Q: How can a small protein grip a site that combines exposed nonpolar side chains, scattered charges and backbone groups needing hydrogen bonds?

A: That is the problem posed by this PilZ domain-containing protein from Betaproteobacteria, which offers a short acidic helix, proline-rich loops and a valine-rich strand. All structures and outcomes here are computational predictions, plausible but not measured.

Q: The target sequence is: MTTPPEDVDALFDAPAAPPAPVLPTNPILGGAPSADGRKEHRVKVSWPARVQLPSGKVIELRVRDLSESGVGLLTEFHIPPSTVLNFVVGVPGLHEPTKITPVTGTIKTTYVVVQGRDLCCGGMWVSLPAEGRDILDKWIRRLRK

The starting minibinder, our first incumbent, is: SNAKVLRIKYDKKTGRVLALAEADGKTYILYLHYDAKRDQLILTGTNSDIDGLSDKELRQLSEAHKELMRQISEYAEANQ

The predicted pose of the binder on its target:
Amino acid sequence: MTTPPEDVDALFDAPAAPPAPVLPTNPILGGAPSADGRKEHRVKVSWPARVQLPSGKVIELRVRDLSESGVGLLTEFHIPPSTVLNFVVGVPGLHEPTKITPVTGTIKTTYVVVQGRDLCCGGMWVSLPAEGRDILDKWIRRLRK
Amino acid sequence: SNAKVLRIKYDKKTGRVLALAEADGKTYILYLHYDAKRDQLILTGTNSDIDGLSDKELRQLSEAHKELMRQISEYAEANQ
Repeated sequence: MTTPPEDVDALFDAPAAPPAPVLPTNPILGGAPSADGRKEHRVKVSWPARVQLPSGKVIELRVRDLSESGVGLLTEFHIPPSTVLNFVVGVPGLHEPTKITPVTGTIKTTYVVVQGRDLCCGGMWVSLPAEGRDILDKWIRRLRK
Repeated sequence: SNAKVLRIKYDKKTGRVLALAEADGKTYILYLHYDAKRDQLILTGTNSDIDGLSDKELRQLSEAHKELMRQISEYAEANQ
């Protein structure tokens, strides 16, 4: 049984502007403001990753950007906001770029964005163990110079 | 599969977008923001919590989101 829809006609026919969306707390690559007003500059990467959907299915995709609090995932699949995902990214070594280290954690999605032909899903860390956080923080510092 | 965008309400001044979309026989109200400077269409919410979406629903939502982007960009250009 489906949830009854909201009053669609009232929402779309009202003269008022649409409701404000909740903007993500991390800026989207390219400068969208965060909800809390803090500026966390995202760095651009292109690293292989896997996410596990609530259904249990594993999807291979790429991390397109990251910051201290989250990641942007380049995806072929729409992953709606507020989805909790298990997440693994293959991170190259700072000094040995052919050595790939898996960094595992949990993210909660906060937005989906279309820009050009790209579909990107943004999320915030729910869980990121200290070893993985250290690896990612070192890369963020390297790439922000 | 036939993802469809059924209705769109767009306020060019604020960039706010409300859309009604259909994916796998179910309808969703999408809450979005169009950032014209970056040419980005950002979805941050729907009218329901979504658990256990099928592969078909995920694909059709992506198609609907991309179709919304095309329609909003076309409208914004035509109504400068």

With substitutions always referring to the binder, what does R16N+A19E do?

A: It ranks far worse. In the incumbent, binder R16 lies along target P18 and A20 and hydrogen-bonds to the P18 backbone, while binder A19 grazes target F12. The candidate cannot be placed reliably, so neither substitution can be singled out.

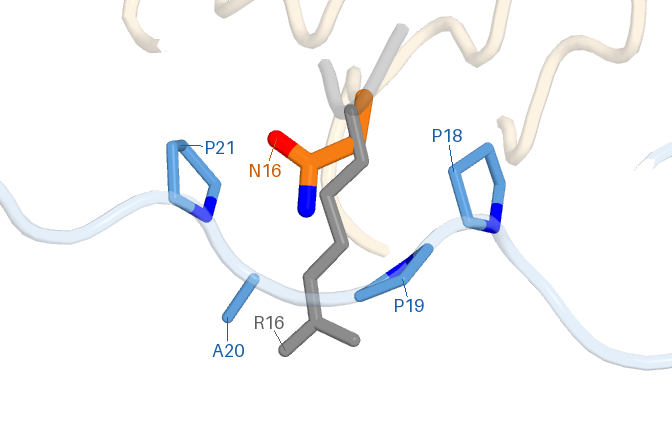
R16N near target P18 to P21, with the old side chain gray, the new one orange and target residues blue. Here and below, any dashes link polar atoms that lie close in one sampled model; the description keeps to bonds found in a majority of the models.

Q: What about R16K+K66V?

A: The calculation strongly disfavors it. Lysine keeps the charge at position 16, on the second strand, while valine replaces a helix lysine resting against target V114. Again no dependable complex emerges to show which change matters.

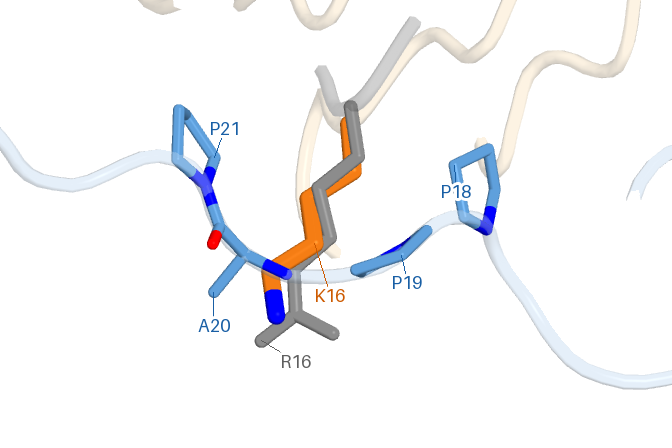
R16K beside target P18, P19, A20 and P21.

Q: And L58I, in the binder's helix?

A: It is predicted to bind more weakly. Isoleucine keeps leucine's contact with target F77 and adds H78, but elsewhere binder K9, D11 and R16 lose contacts with target A17 and P18. Branching near the backbone may suit the helix less well.

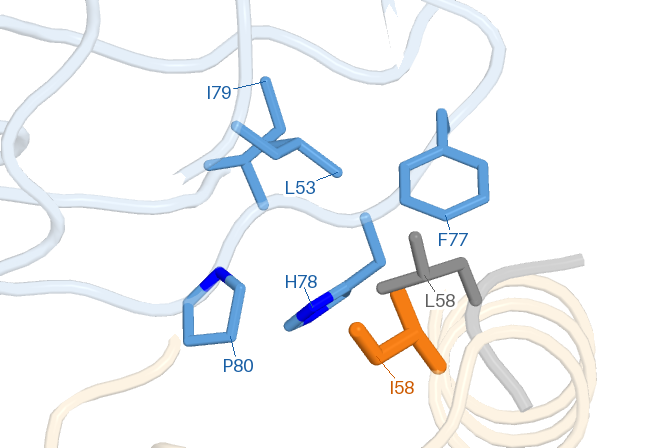
L58I with target L53, F77, H78 and P80.

Q: How does L32M fare?

A: It ranks worse. Neither residue at this third-strand position touches the target steadily. The same contacts with target A17 and P18 disappear as others form nearby, so the effect is presumably indirect.

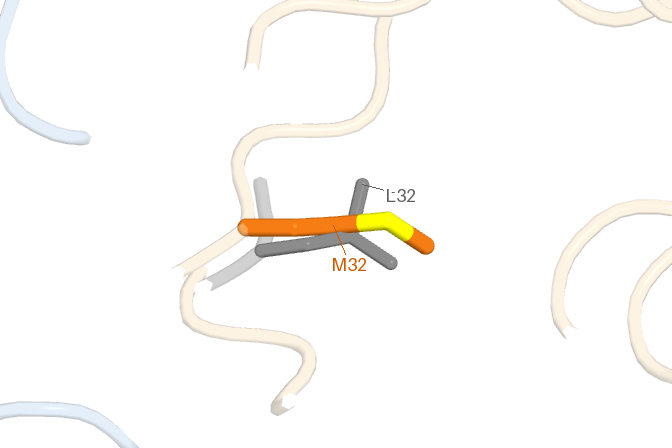
L32M, with no target residue close enough to draw.

Q: What happens with L58I+S62R?

A: Predicted binding diminishes sharply, and no trustworthy arrangement is found. Binder S62 sits against target H78 in the incumbent. Since L58I alone costs less, arginine probably adds harm, perhaps by crowding that loop.

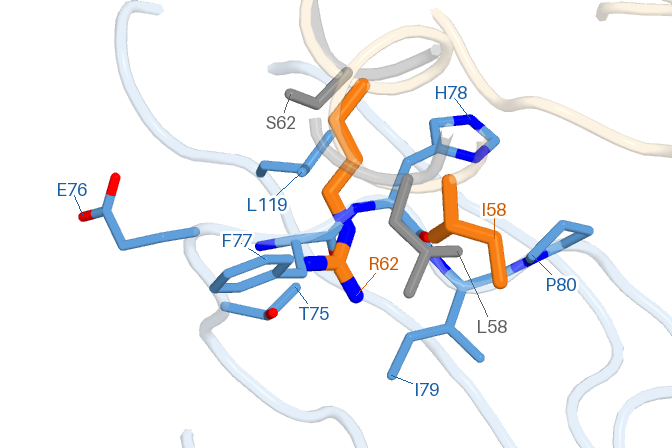
S62R and L58I near target E76, F77, H78 and L119.

Q: What about K9H, on the first strand?

A: The calculation disfavors it. Lysine touches target F12 and P18 and donates hydrogen bonds to the A14 and A16 backbone. Histidine keeps only F12, probably because it is too short to reach those carbonyls.

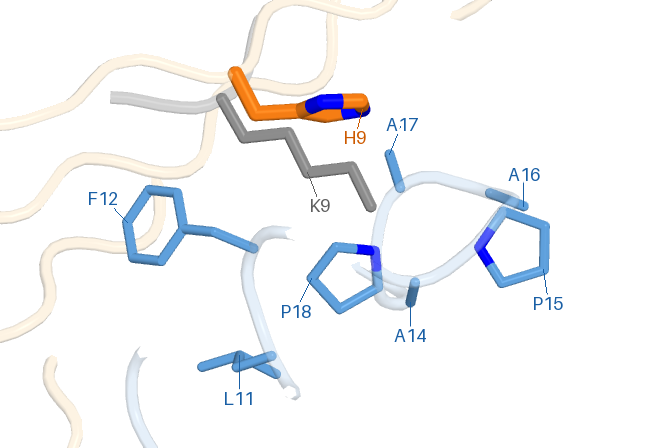
K9H among target F12, A14, A16 and P18.

Q: And Q40E+H65M?

A: This candidate ranks much worse and has no reliable placement. Binder Q40 hydrogen-bonds to target Q115, and binder H65 hydrogen-bonds to target H78 while covering V112 to V114. Both substitutions remove side-chain hydrogen-bond donors, but their effects cannot be separated.

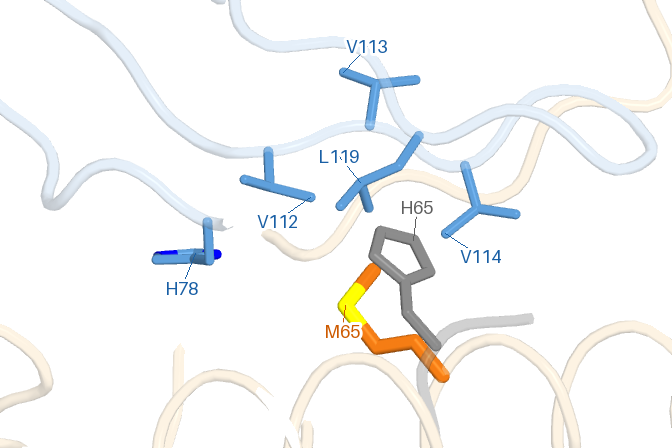
H65M by target H78, V112, V113 and V114.

Q: What does D55E do?

A: It is predicted to bind more tightly and becomes the incumbent. This helix position keeps its salt bridge with target K57, and both E55 and binder S62 now touch target F77. The extra methylene plausibly supplies nonpolar contact while preserving the charge.

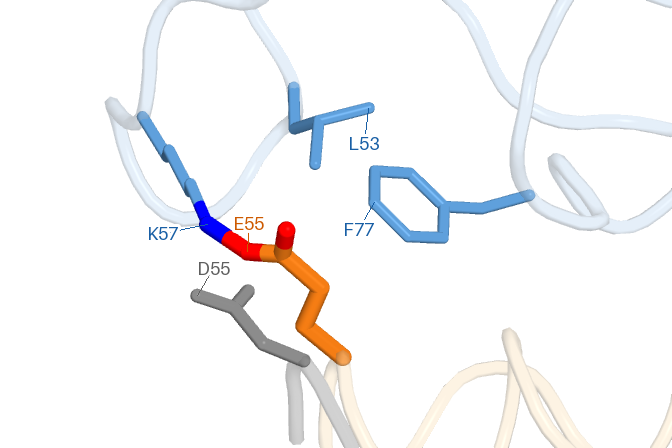
D55E with target L53, K57 and F77.

Q: How about L32F+S62G?

A: The calculation favors it, so both substitutions join D55E in the incumbent. F32 has no steady target contact, and G62 gives up serine's contact with target F77 and only skims H78. The binder shifts: on its fourth strand, I42 gains target Y111, L43 gains P81 and T46 gains P80, while binder R7 loses its salt bridge to target D13. Glycine may let the helix settle differently, but neither substitution is tested alone.

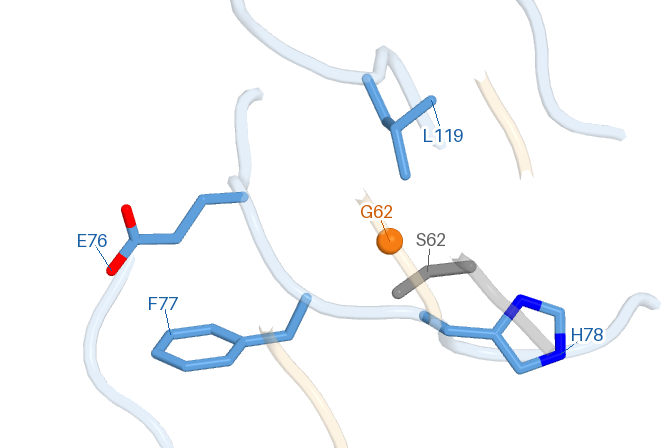
S62G near target E76, F77, H78 and L119.

Q: What follows from A19G+G62H?

A: It is predicted to bind far more weakly, with no credible complex. Both original residues only brush the target. Histidine might crowd target H78, or glycine might loosen the binder's second strand.

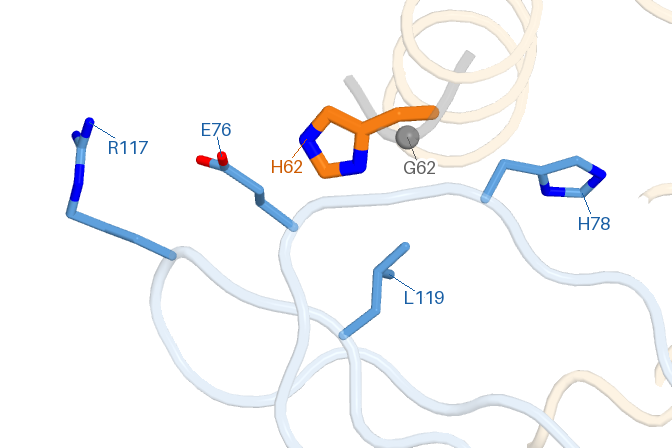
G62H near target E76, H78, R117 and L119.

Q: And K9D?

A: It ranks far worse. Aspartate still touches target F12 but cannot replace lysine's hydrogen bonds to the F12 and A14 backbone, and it brings negative charge toward an acidic helix. Together with K9H, this suggests a need for a long, positive donor.

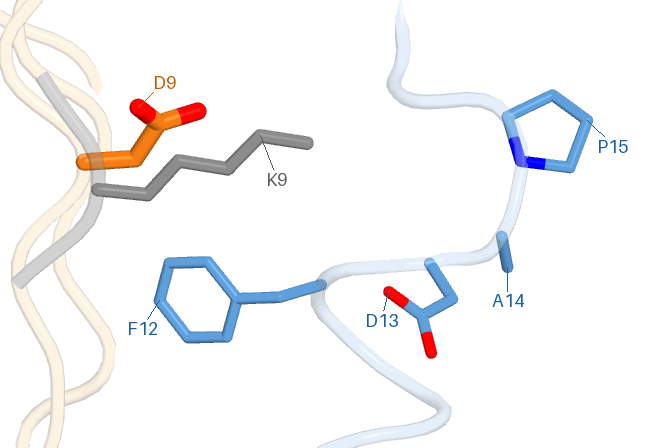
K9D beside target F12, D13, A14 and P15.

Q: What about R7I+S48R?

A: It is heavily disfavored by the calculation. Binder R7 forms a salt bridge with target D9 and leans on F12, while the binder's loop residue S48 hydrogen-bonds to target H78. Neither replacement holds a steady contact, and the binder moves. Either loss could be responsible.

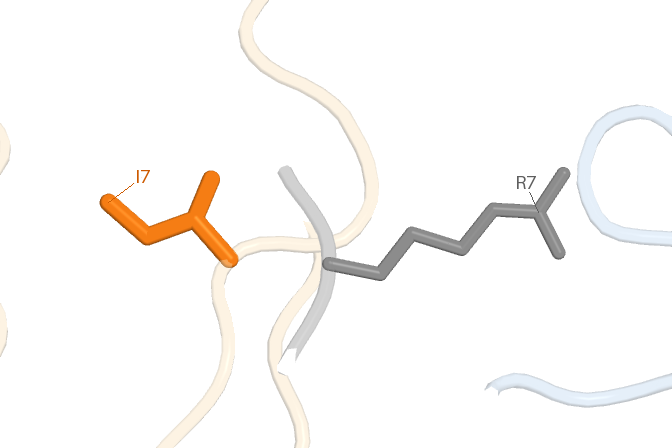
R7I, with no target residue close enough to draw.

Q: How does R38N+L43Q fare?

A: It is predicted to diminish binding. In a binder loop, R38 hardly meets the target, whereas N38 makes a backbone hydrogen bond to target Q115. Q43 keeps the backbone pairing with target V112 and hydrogen-bonds to H78, but loses leucine's nonpolar contacts with P81 and V112. The new polar bonds may not repay that loss.

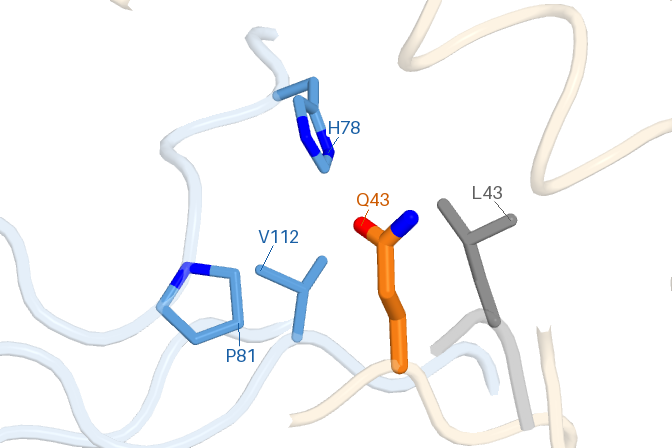
L43Q with target H78, P81 and V112.

Q: And A19S+L20W?

A: The pair ranks much worse. Binder L20 fits against target V8 and F12, whereas tryptophan meets P4 and P5 in a shifted complex. S19 loses alanine's faint touch on F12, and binder K9 loses its backbone partners. The large ring may not fit, though serine could contribute.

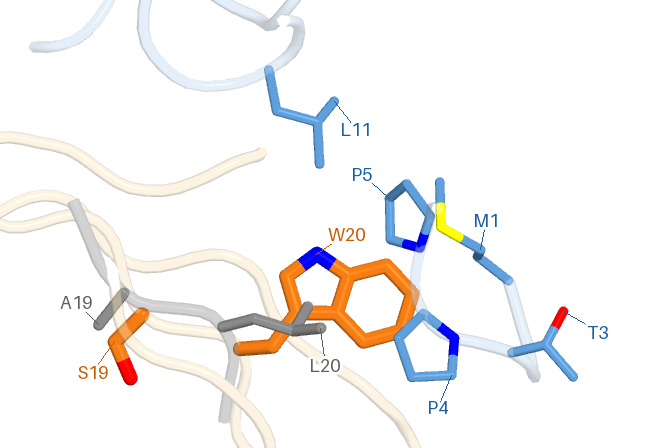
L20W and A19S near target P4, P5 and L11.

Q: What does M69Y do?

A: Predicted binding is essentially unchanged, and the incumbent stays. Tyrosine keeps this helix position against target V114, adds Q115 and G116, and hydrogen-bonds to the G116 backbone. Losses elsewhere, including binder I29 against target L11, may offset this.

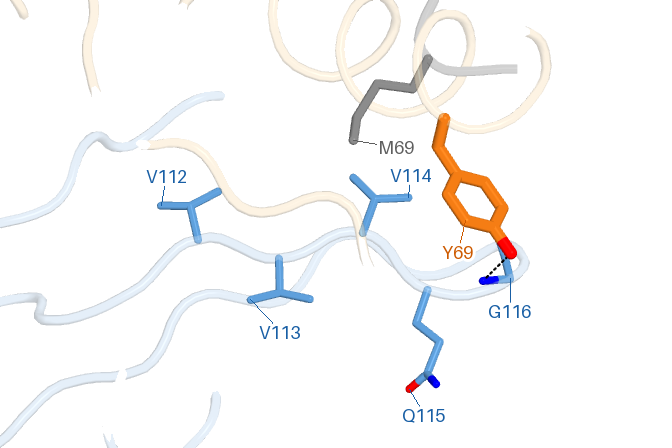
M69Y along target V112 to G116.

Q: What about L58F?

A: It is predicted to bind much more weakly. Phenylalanine retains target F77 and the backbone hydrogen bond with H78, and also reaches L53 and P80. However, binder I42 loses target Y111 and binder T46 loses P80. Given L58I as well, leucine's particular shape seems to matter more than added contact.

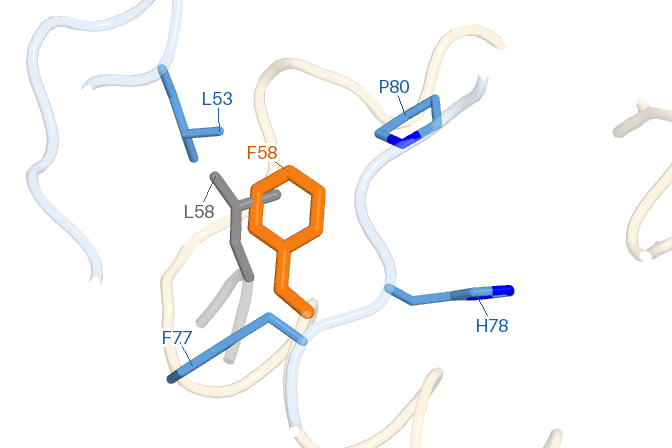
L58F among target L53, F77, H78 and P80.

Q: And R16Q+I50R?

A: It ranks about level and is not kept. Position 16 only skims the target's proline-rich loop with either residue, so arginine appears dispensable in this arrangement. In a binder loop, R50 keeps target P80 and trades isoleucine's contact with L53 for S82, T83 and hydrogen bonds to the P81 and S82 backbone. The two effects could also cancel.

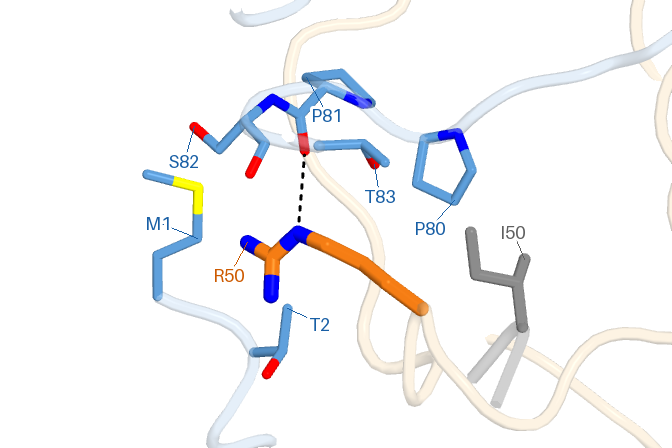
I50R beside target P80, P81, S82 and T83.

Q: How about Q40E+L41A?

A: The calculation strongly disfavors it. Both fourth-strand positions make only glancing contact around target V113, before and after. Binder I42 loses target Y111, but so it does in the candidates that rank level, so the contacts leave this large drop unexplained.

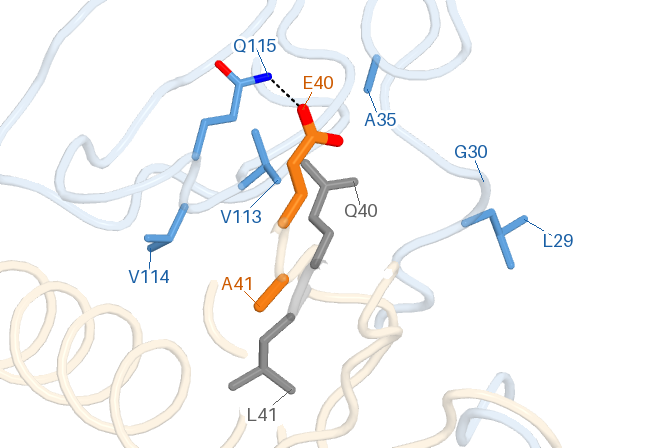
Q40E and L41A near target L29, V113, V114 and Q115.

Q: What happens with R59T?

A: It ranks far worse. From the helix, arginine lies against target E76 and F77 and forms a salt bridge with E76. Threonine scarcely reaches either, and the binder shifts, suggesting that length and charge both help.

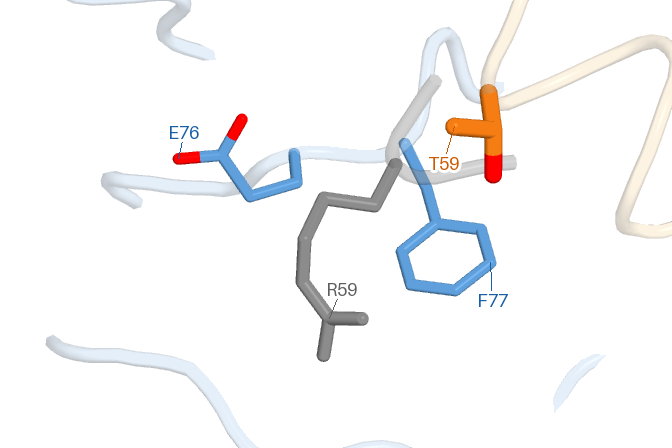
R59T with target E76 and F77.

Q: Which design comes out best?

A: The one carrying L32F+D55E+S62G, which ranks far better than the start and has a confidently predicted interface.

Its sequence is: SNAKVLRIKYDKKTGRVLALAEADGKTYILYFHYDAKRDQLILTGTNSDIDGLSEKELRQLGEAHKELMRQISEYAEANQ

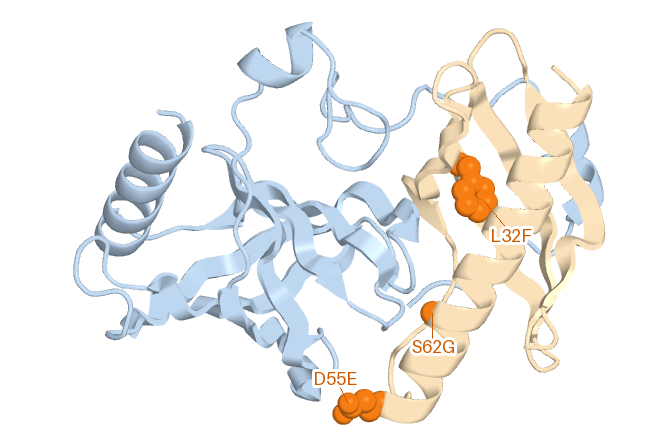
The final complex, with the target pale blue, the binder pale orange and side chains changed from the start as orange spheres.

Q: What does this target want from a binder?

A: At the target's acidic helix, the predictions favor long, positive side chains: binder R7 for target D9, and especially binder K9 for backbone carbonyls. Beside them, binder L18, L20 and I29 cover target V8, L11 and F12 with medium-sized nonpolar groups. The target's valine-rich strand is met by binder I42 and L43, with backbone pairing to target V112, and by binder H65, K66 and M69.

Around target E76 to P81, the calculation prefers glutamate at binder position 55, leucine at 58 and arginine at 59, with S48 hydrogen-bonding to target H78. Glycine at 62 is favored in combination with F32. Tyrosine at 69 and R16Q+I50R are tolerated.

The predictions argue against short or acidic residues at 9, isoleucine or phenylalanine at 58, and threonine at 59. Less certainly, because the evidence comes from pairs, they discourage bulk at 20 or 62 and a polar residue at 43. Extra contacts alone do not ensure tighter predicted binding.